# Shaping a minibinder for a bacterial peptidase A2 domain

The target was a bacterial peptidase A2 domain-containing protein.

Target sequence: MSDLNRYTYISTDPGLGEAGFRPMLPLCLFHQQNSVTGSGLLDTGASVNVMPYDLGIALGYEWERQTTALSLTGNLSQYEARVVLAEAIVGQFEPVRFVFAWTQAKNLPLILGQVNFFIEFDVCFSRSQLSFDVNRKQL

Starting minibinder: ESLEEIGERLLDRMDRLVDRFLAQPEPSRAIYREQLRILSQLERVEEQMAQVSGKTPAEREFARRLSFFRQFHLLMRIALAQ

Predicted starting complex, target first:
């Protein structure tokens, strides 16, 4: 089968051994003339995509110009978040427009959640192999 | 005008409304209501496309773009309720 859409988990918390491996998806984000190459945590329990503060700054967003606030849950509930849009390129798929809750929190990964990563992509997690396969949803 | 052309025009208008919503100094209920109205029209277009043909590439692209607006509209509703 194609390895082009297959990725491996990576260790983000070595102190936890195998439990510290996370499904981090490489992607490139674009806004206006800015781009950032990085990775996002695939999190089926997140209701929305979440963008850490410094990433939004790198994409050229200005916090004071974003007026659409969202409340986040869990550990992020104490931080304000505001809606931003960015184009995303995942693997060899066509560009997709993502919506993010851009948070003032800084010490978190980019999070890919239900709205709208999992609406746009199907993922098969193979935890025993520390791998996952990503495909664009057929509509 | 074809069904495909009607759908494309509505999708383009929705893109502009999204940009306008995010550009306001605060969330606009008027723009949100217009987004809701156009979303309803887009869903009728999608239903009509499904009755005329199968899953063509054009219908799949339309559905993909519409899926984004469904999610964006939900986020705007949540933001306005807060």
């Amino acid at each position: 089968m194609s390895d082009l859409n297959r990725y491996t988990y990576i260790s983000t918390d070595p102190g936890l051994g195998e439990a510290g491996f996370r499904p981090m998806l490489p992607l490139c984000l674009f806004h206006q003339q800015n781009s950032v190459t990085g990775s996002g945590l695939l999190d089926t329990g997140a209701s929305v995509n979440v963008m850490p503060y410094d990433l939004g700054i790198a994409l050229g967003y200005e916090w004071e110009r974003q007026t659409t606030a969202l409340s986040l849950t869990g550990n992020l509930s104490q931080y304000e978040a505001r809606v931003v849009l960015a184009e995303a390129i995942v693997g060899q798929f066509e560009p997709v427009r993502f919506v993010f809750a851009w948070t003032q929190a800084k010490n978190l990964p980019l999070i890919l959640g239900q709205v709208n990563f999992f609406i746009e992509f199907d993922v098969c997690f193979s935890r025993s192999q520390l791998s996952f396969d990503v495909n664009r949803k057929q509509l | 005008e074809s069904l495909e052309e009607i759908g494309e025009r509505l999708l383009d208008r929705m893109d502009r409304l999204v940009d306008r919503f995010l550009a306001q100094p605060e969330p606009s209920r008027a723009i949100y209501r217009e987004q809701l109205r156009i979303l309803s029209q887009l869903e009728r277009v999608e239903e009509q496309m499904a009755q005329v043909s199968g899953k063509t590439p054009a219908e799949r692209e339309f559905a993909r773009r519409l899926s984004f607006f469904r999610q964006f509209h939900l986020l705007m509703r949540i933001a306005l309720a807060q």

All structures and binding outcomes described here were computed, not measured.

## The third helix and its neighbour, the first

The first trial put valine in place of the binder's Phe68, and predicted affinity fell sharply. From the third helix, the phenylalanine ring had rested against the target's Leu85 and Arg97; with valine, the binder could not be placed reliably. The short, branched side chain probably could not cover the same surface. The starting design remained the current lead.

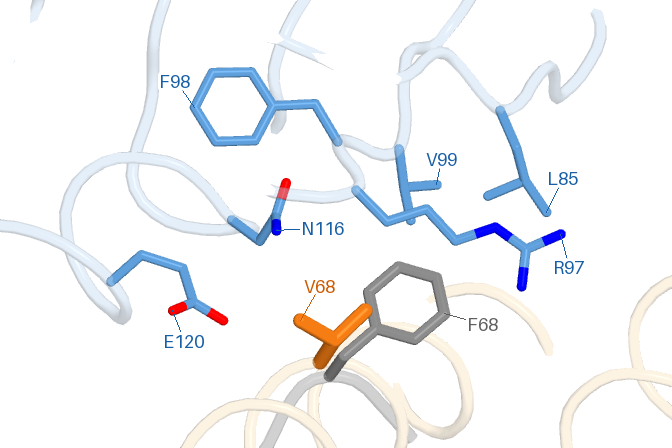
Valine (orange) in place of the binder's Phe68 (gray), with target residues including Leu85, Arg97 and Val99 in blue. These views use one predicted model apiece and draw its polar contacts as dashes; only those that persist from model to model count as bonds in the text.

Isoleucine in place of the binder's Ala79 gave a better predicted binder. Alanine had only grazed the target loop of Thr68, Ala69 and Leu70, whereas isoleucine settled against Thr68, plausibly filling spare room. Elsewhere, a close approach between the positive charges of binder Arg64 and target Arg136 disappeared. This design became the current lead.

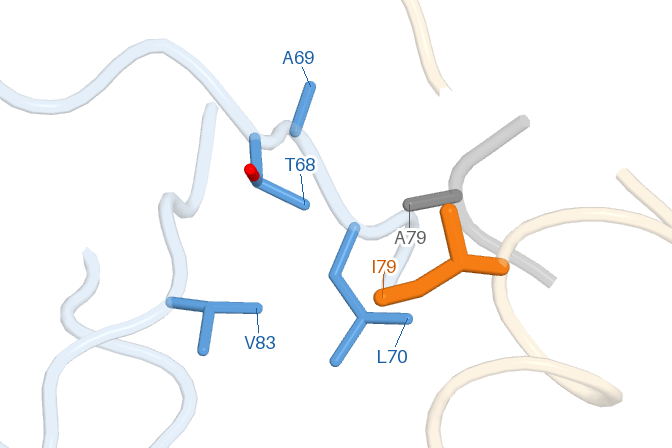
Isoleucine in place of binder Ala79, beside target Thr68, Ala69 and Leu70.

With glycine in place of the binder's Phe21, the design ranked far lower. Either residue merely brushed the target's Thr68, but contacts vanished elsewhere: hydrogen bonds from binder Leu22 to target Thr68 and binder Gln82 to target Ala69, and binder Phe68's packing against target Val99. Flexible glycine may have loosened the first helix, where it sat.

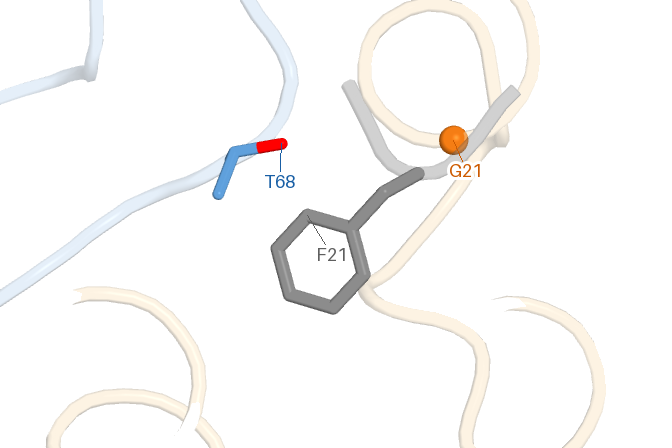
Glycine in place of binder Phe21, near target Thr68.

The next trial paired lysine in place of the binder's Arg64 with leucine in place of its Ile79, and predicted affinity fell. Arginine had skimmed the target's Glu94 and Leu139; lysine made a salt bridge with the former and leaned on the latter. Leucine met target Leu70 instead of Thr68, and binder Ala23 gained a backbone hydrogen bond to target Thr67. These seemingly useful contacts did not explain the decline.

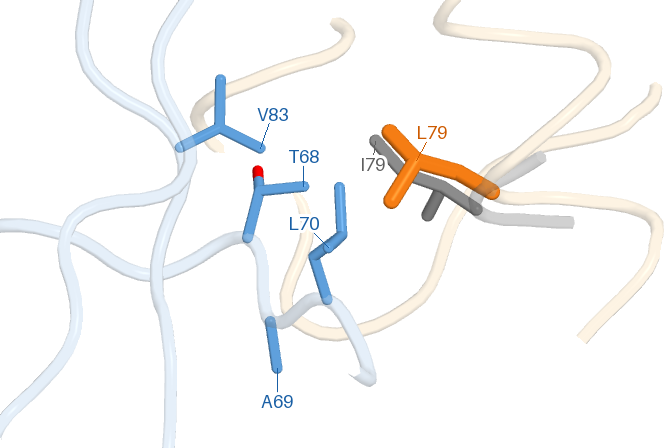
Leucine in place of binder Ile79, with target Thr68, Leu70 and Val83.

Tyrosine in place of the binder's Val18, together with methionine in place of its Gln82, made a far poorer predicted binder. In the first helix, Val18 had made slight contact with target Leu85. Gln82, at the chain's end, had hydrogen-bonded to the backbone of target Ala69 and Ser71, bonds that methionine's side chain could not reproduce. No dependable complex emerged, and either swap could have been responsible.

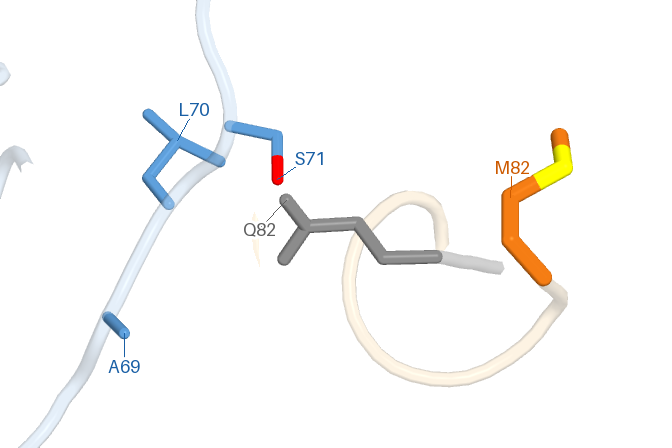
Methionine in place of binder Gln82, laid onto the earlier design's pose beside target Ala69, Leu70 and Ser71.

## The third helix's target-facing side

Glutamate in place of the binder's Phe72 was predicted to bind far worse. The ring had only lightly met the target's Leu85 and Val99, yet the variant had no trustworthy bound position. A charge beside this hydrophobic patch probably would have shed water without finding a partner to compensate.

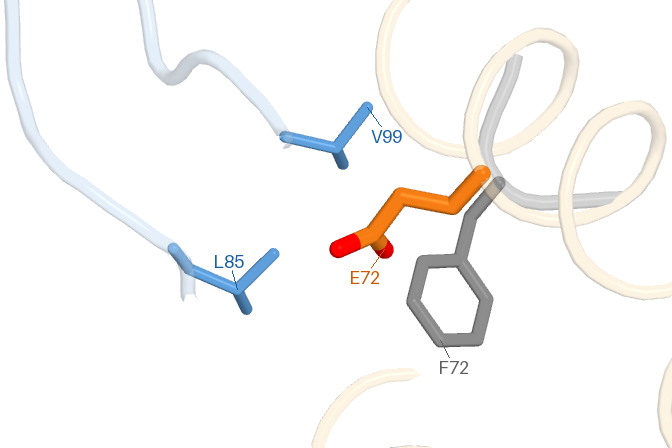
Glutamate in place of binder Phe72, laid onto the earlier design's pose near target Leu85 and Val99.

Aspartate in place of the binder's Arg64, combined with leucine in place of its Ile79, ranked far lower. Aspartate grazed the target's Arg136 and Leu139, while leucine kept contact with target Thr68 and added Leu70. Only position 64 distinguished this design from the earlier lysine variant, so the steeper fall pointed to aspartate. Its negative charge, short reach or poor fit in helices may have mattered.

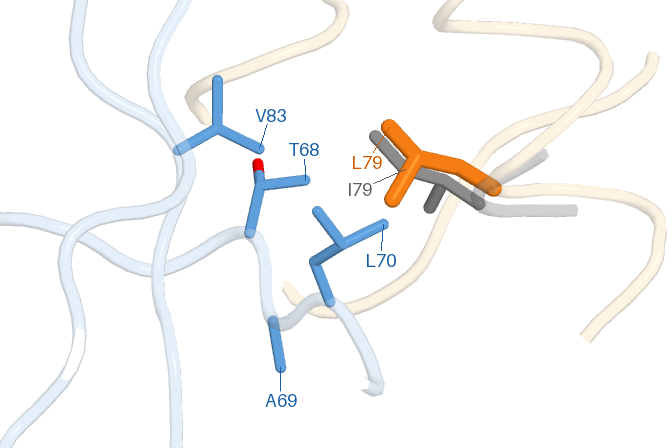
Leucine in place of binder Ile79, alongside target Thr68, Ala69 and Leu70.

Leucine in place of the binder's Ala63 left predicted affinity about the same. Both side chains lay against the target's Leu139, so the added bulk found no new partner. The current lead still carried only the Ile79 swap.

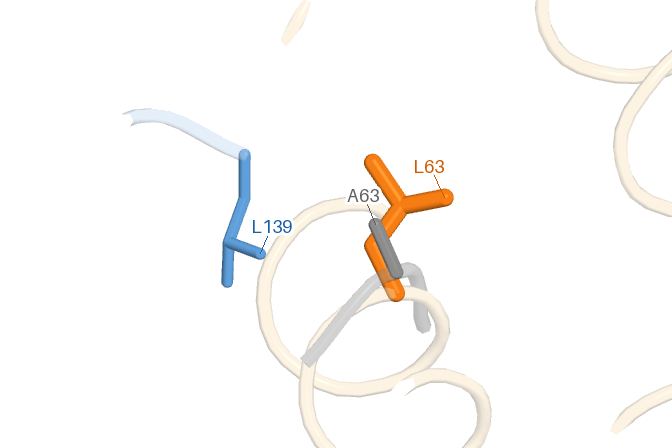
Leucine in place of binder Ala63, next to target Leu139.

## Helix faces near the target's strands and loops

In the binder's first helix, leucine in place of Val18 and asparagine in place of Phe21 sent predicted affinity steeply down. The original residues had made glancing contact with target Leu85 and Thr68, respectively, and the variant's placement was too uncertain to interpret. Asparagine, like glycine, removed the ring and suited a helix poorly, although its effect could not be separated from leucine's.

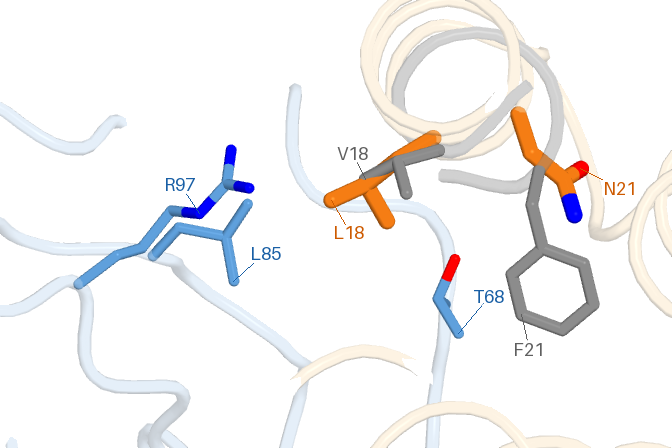
Leucine in place of binder Val18 and asparagine in place of binder Phe21, with target Thr68, Leu85 and Arg97.

With isoleucine in place of the binder's Leu75, predicted affinity rose. From the third helix, leucine had touched the target's Val83 and Val99; isoleucine kept Val99 and reached Val115 instead of Val83. Binder Phe72 also closed onto target Leu85. Because the two side chains are equal in size, branching nearer the backbone probably improved the fit. Ile75 joined Ile79 in the current lead.

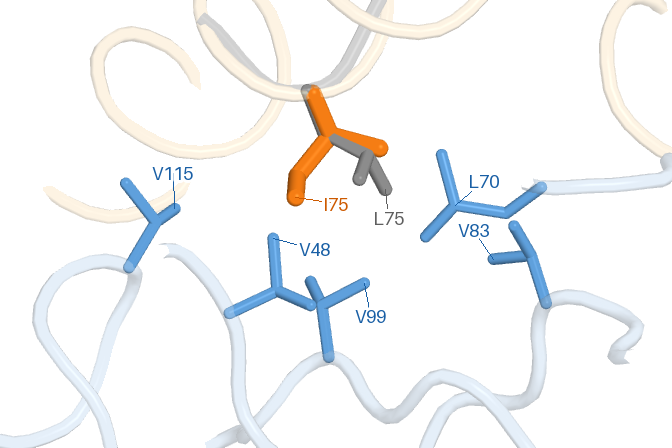
Isoleucine in place of binder Leu75, among target Val83, Val99 and Val115.

Leucine in place of the binder's Ala63 was tried again on this new lead, and it ranked about level. Leucine pressed against target Leu139, which alanine now scarcely reached, but binder Arg64 lost its own contact with that residue. The gain and loss may have cancelled, and the swap was not kept.

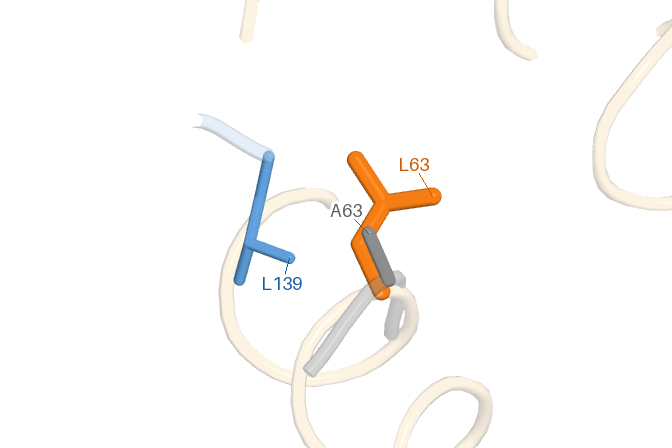
Leucine in place of binder Ala63, beside target Leu139.

## Along the third helix toward the binder's tail

Glutamate in place of the binder's Arg64 produced a poorer predicted binder. Both residues rested on the target's Leu139, so the contacts did not explain the difference. Together with the aspartate result, this suggested that an acidic side chain was unwelcome here, despite the target's positive Arg136 nearby.

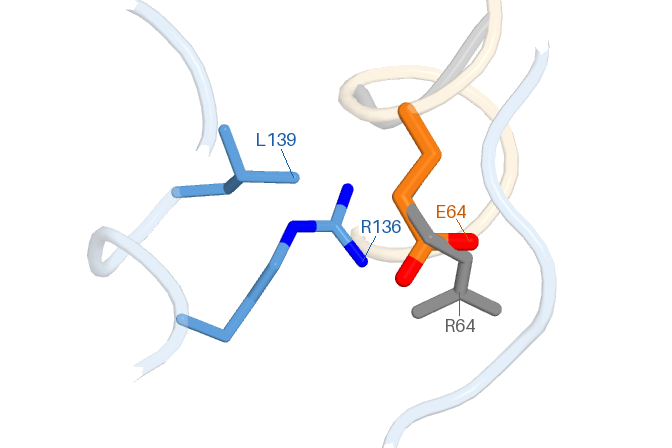
Glutamate in place of binder Arg64, near target Arg136 and Leu139.

With aspartate in place of the binder's Phe69, the design was predicted to bind far worse. Phenylalanine had only brushed the target's Arg97, and aspartate made no lasting contact with the target. So small a loss hardly explained the result. The ring may have supported the binder's own fold, or aspartate may have weakened the helix.

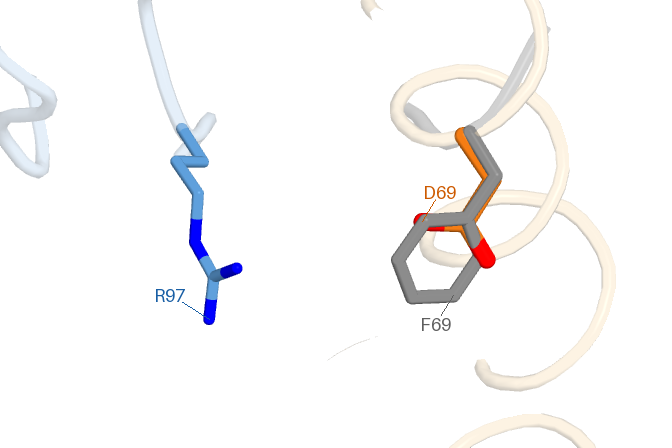
Aspartate in place of binder Phe69, near target Arg97.

Valine in place of the binder's Gln71 and tryptophan in place of its Gln82 together ranked lower. Valine still touched target Asn116 and Ile119 but lost glutamine's hydrogen bonds to Asn116 and Glu120. Tryptophan lay against target Ser71, giving up hydrogen bonds to Ala69 and Ser71 and contact with Leu70. Binder Phe72 also slipped off target Leu85. Lost hydrogen bonding was a likely cost, though neither swap was tested alone.

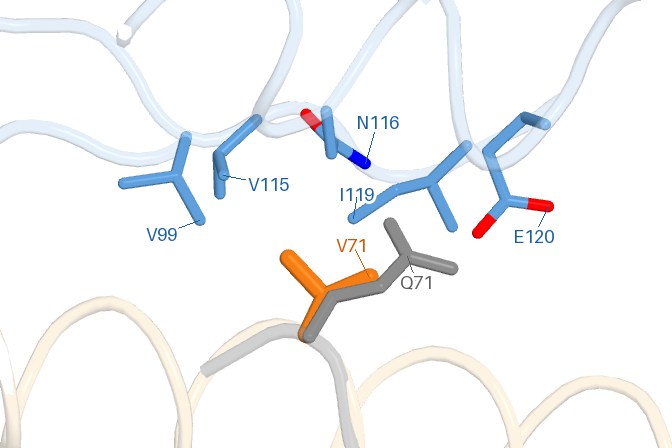
Valine in place of binder Gln71, facing target Asn116, Ile119 and Glu120.

The next trial put glutamate in place of the binder's Ser67, and predicted affinity fell. Serine had hydrogen-bonded to the target's Glu120; glutamate instead lay along target Lys137 and formed a salt bridge with it. That pairing apparently did not repay losing the hydrogen bond and bringing another negative charge near Glu120.

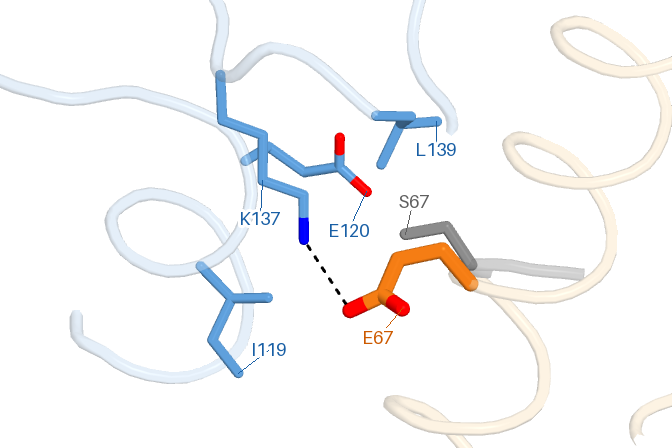
Glutamate in place of binder Ser67, with target Glu120 and Lys137.

Serine in place of the binder's Ile75 yielded a much poorer predicted binder. Serine still met target Val99 but lost Val115. The binder's Phe72, Met76 and Ile78 gained contacts with target Val99, Val83 and Val48, respectively, while its Leu22 and Ile79 stopped packing against target Thr68 and its Gln82 lost the bond to target Ala69. A small polar residue probably left this hydrophobic site underfilled and let the binder shift.

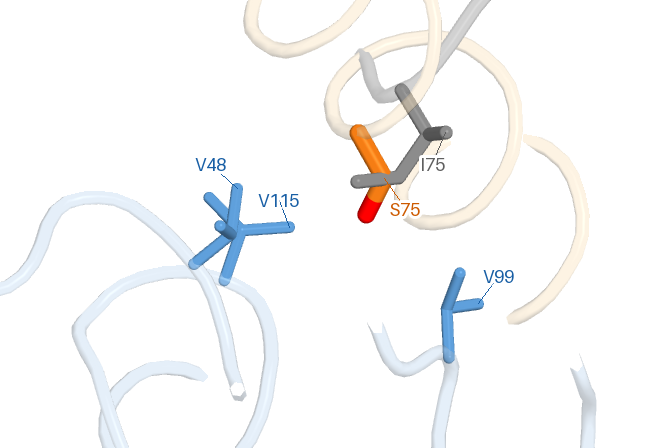
Serine in place of binder Ile75, among target Val48, Val99 and Val115.

Glutamate in place of the binder's Phe68, with asparagine in place of its Gln82, ranked far lower. Phe68 had covered target Leu85, Arg97 and Val99, and Gln82 had bonded to target Ala69 and Ser71. The variant gave no reliable bound arrangement. Losing the ring was a plausible cause, given the earlier valine result, but the shorter asparagine could also have contributed.

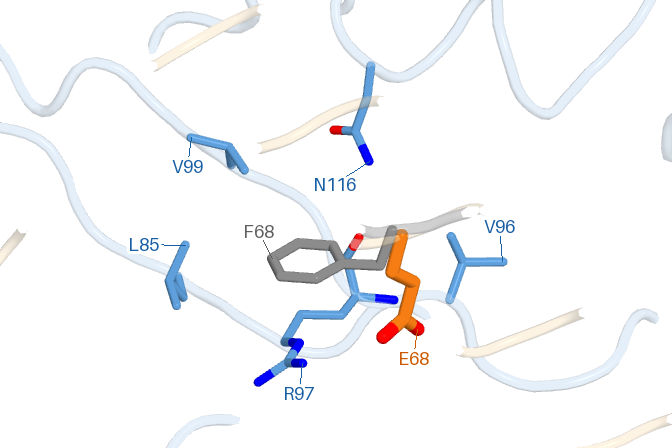
Glutamate in place of binder Phe68, laid onto the earlier design's pose by target Leu85, Arg97 and Val99.

Alanine in place of the binder's Gln51, plus leucine in place of its Ala63, left the ranking essentially unchanged. Position 51, in the second helix, had no persistent target contact before or after. Leucine again reached target Leu139 without evident benefit, and neither swap was carried forward.

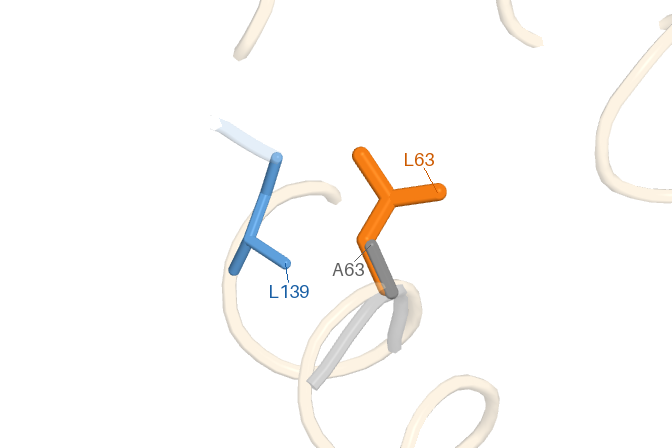
Leucine in place of binder Ala63, shown with target Leu139.

With arginine in place of the binder's Glu61 and methionine in place of its Ile78, predicted affinity rose. Neither residue at position 61 held a contact with the target. Isoleucine had skimmed target Val48 and Leu70, whereas the longer, flexible methionine nestled against Val48. Binder Arg64 also gained packing against target Arg136 and a hydrogen bond to the backbone of target Lys137. Methionine's reach or an indirect effect of arginine could have helped; both entered the current lead.

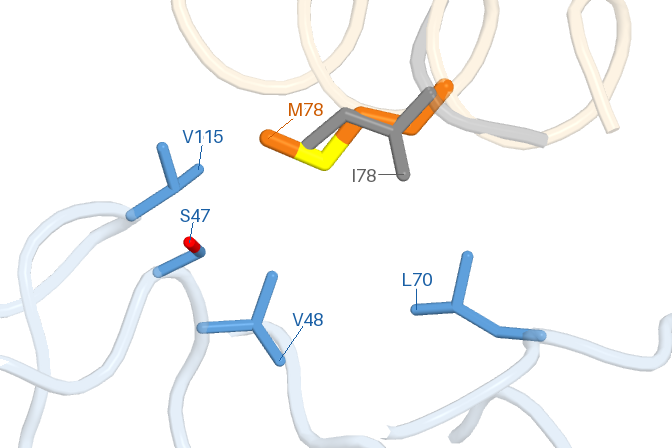
Methionine in place of binder Ile78, near target Val48, Leu70 and Val115.

## The whole interface

The best design overall carried Arg61, Ile75, Met78 and Ile79. It ranked far higher than the starting design, and its interface was predicted with confidence.

Final minibinder: ESLEEIGERLLDRMDRLVDRFLAQPEPSRAIYREQLRILSQLERVEEQMAQVSGKTPAERRFARRLSFFRQFHLIMRMILAQ

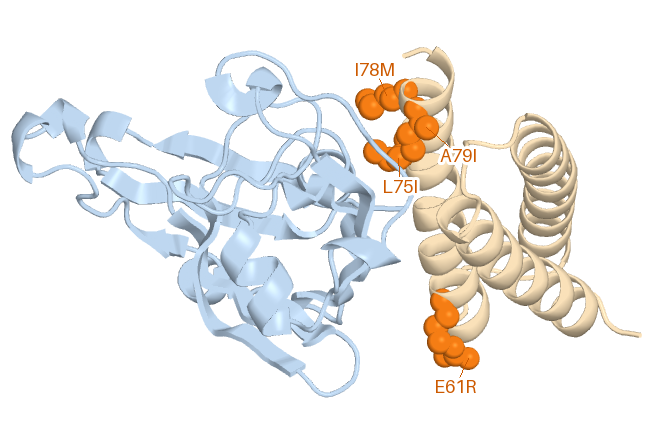
The final complex, with the target pale blue, the binder pale orange and side chains that differ from the start as orange spheres.

The predictions favored a closely fitted hydrophobic face on the binder's third helix: aromatic Phe68 over target Leu85, Arg97 and Val99, aromatic Phe72 on target Leu85, and branched Ile75 against target Val99 and Val115. Binder Ile79 extended that face to target Thr68, and binder Met78 to target Val48, although methionine was tested only alongside Arg61.

Around this face, they favored hydrogen-bonding side chains: binder Ser67 for target Glu120 and, judging from paired swaps, binder Gln71 for target Asn116 and Glu120 and binder Gln82 for the backbone of target Ala69 and Ser71. Designs with arginine at binder position 64 fared best. The binder's Asp15 salt bridge to target Arg97, and its Leu22 and Gln24 contacts around target Thr67, appeared in both the starting and final designs but were never varied.

The predictions disfavored acidic residues at binder positions 64, 67, 69 and 72, small side chains at 68 and 75, and the replacements tried for Phe21 and Phe69, even though those rings hardly met the target. Extra bulk at binder position 63 brought no predicted gain.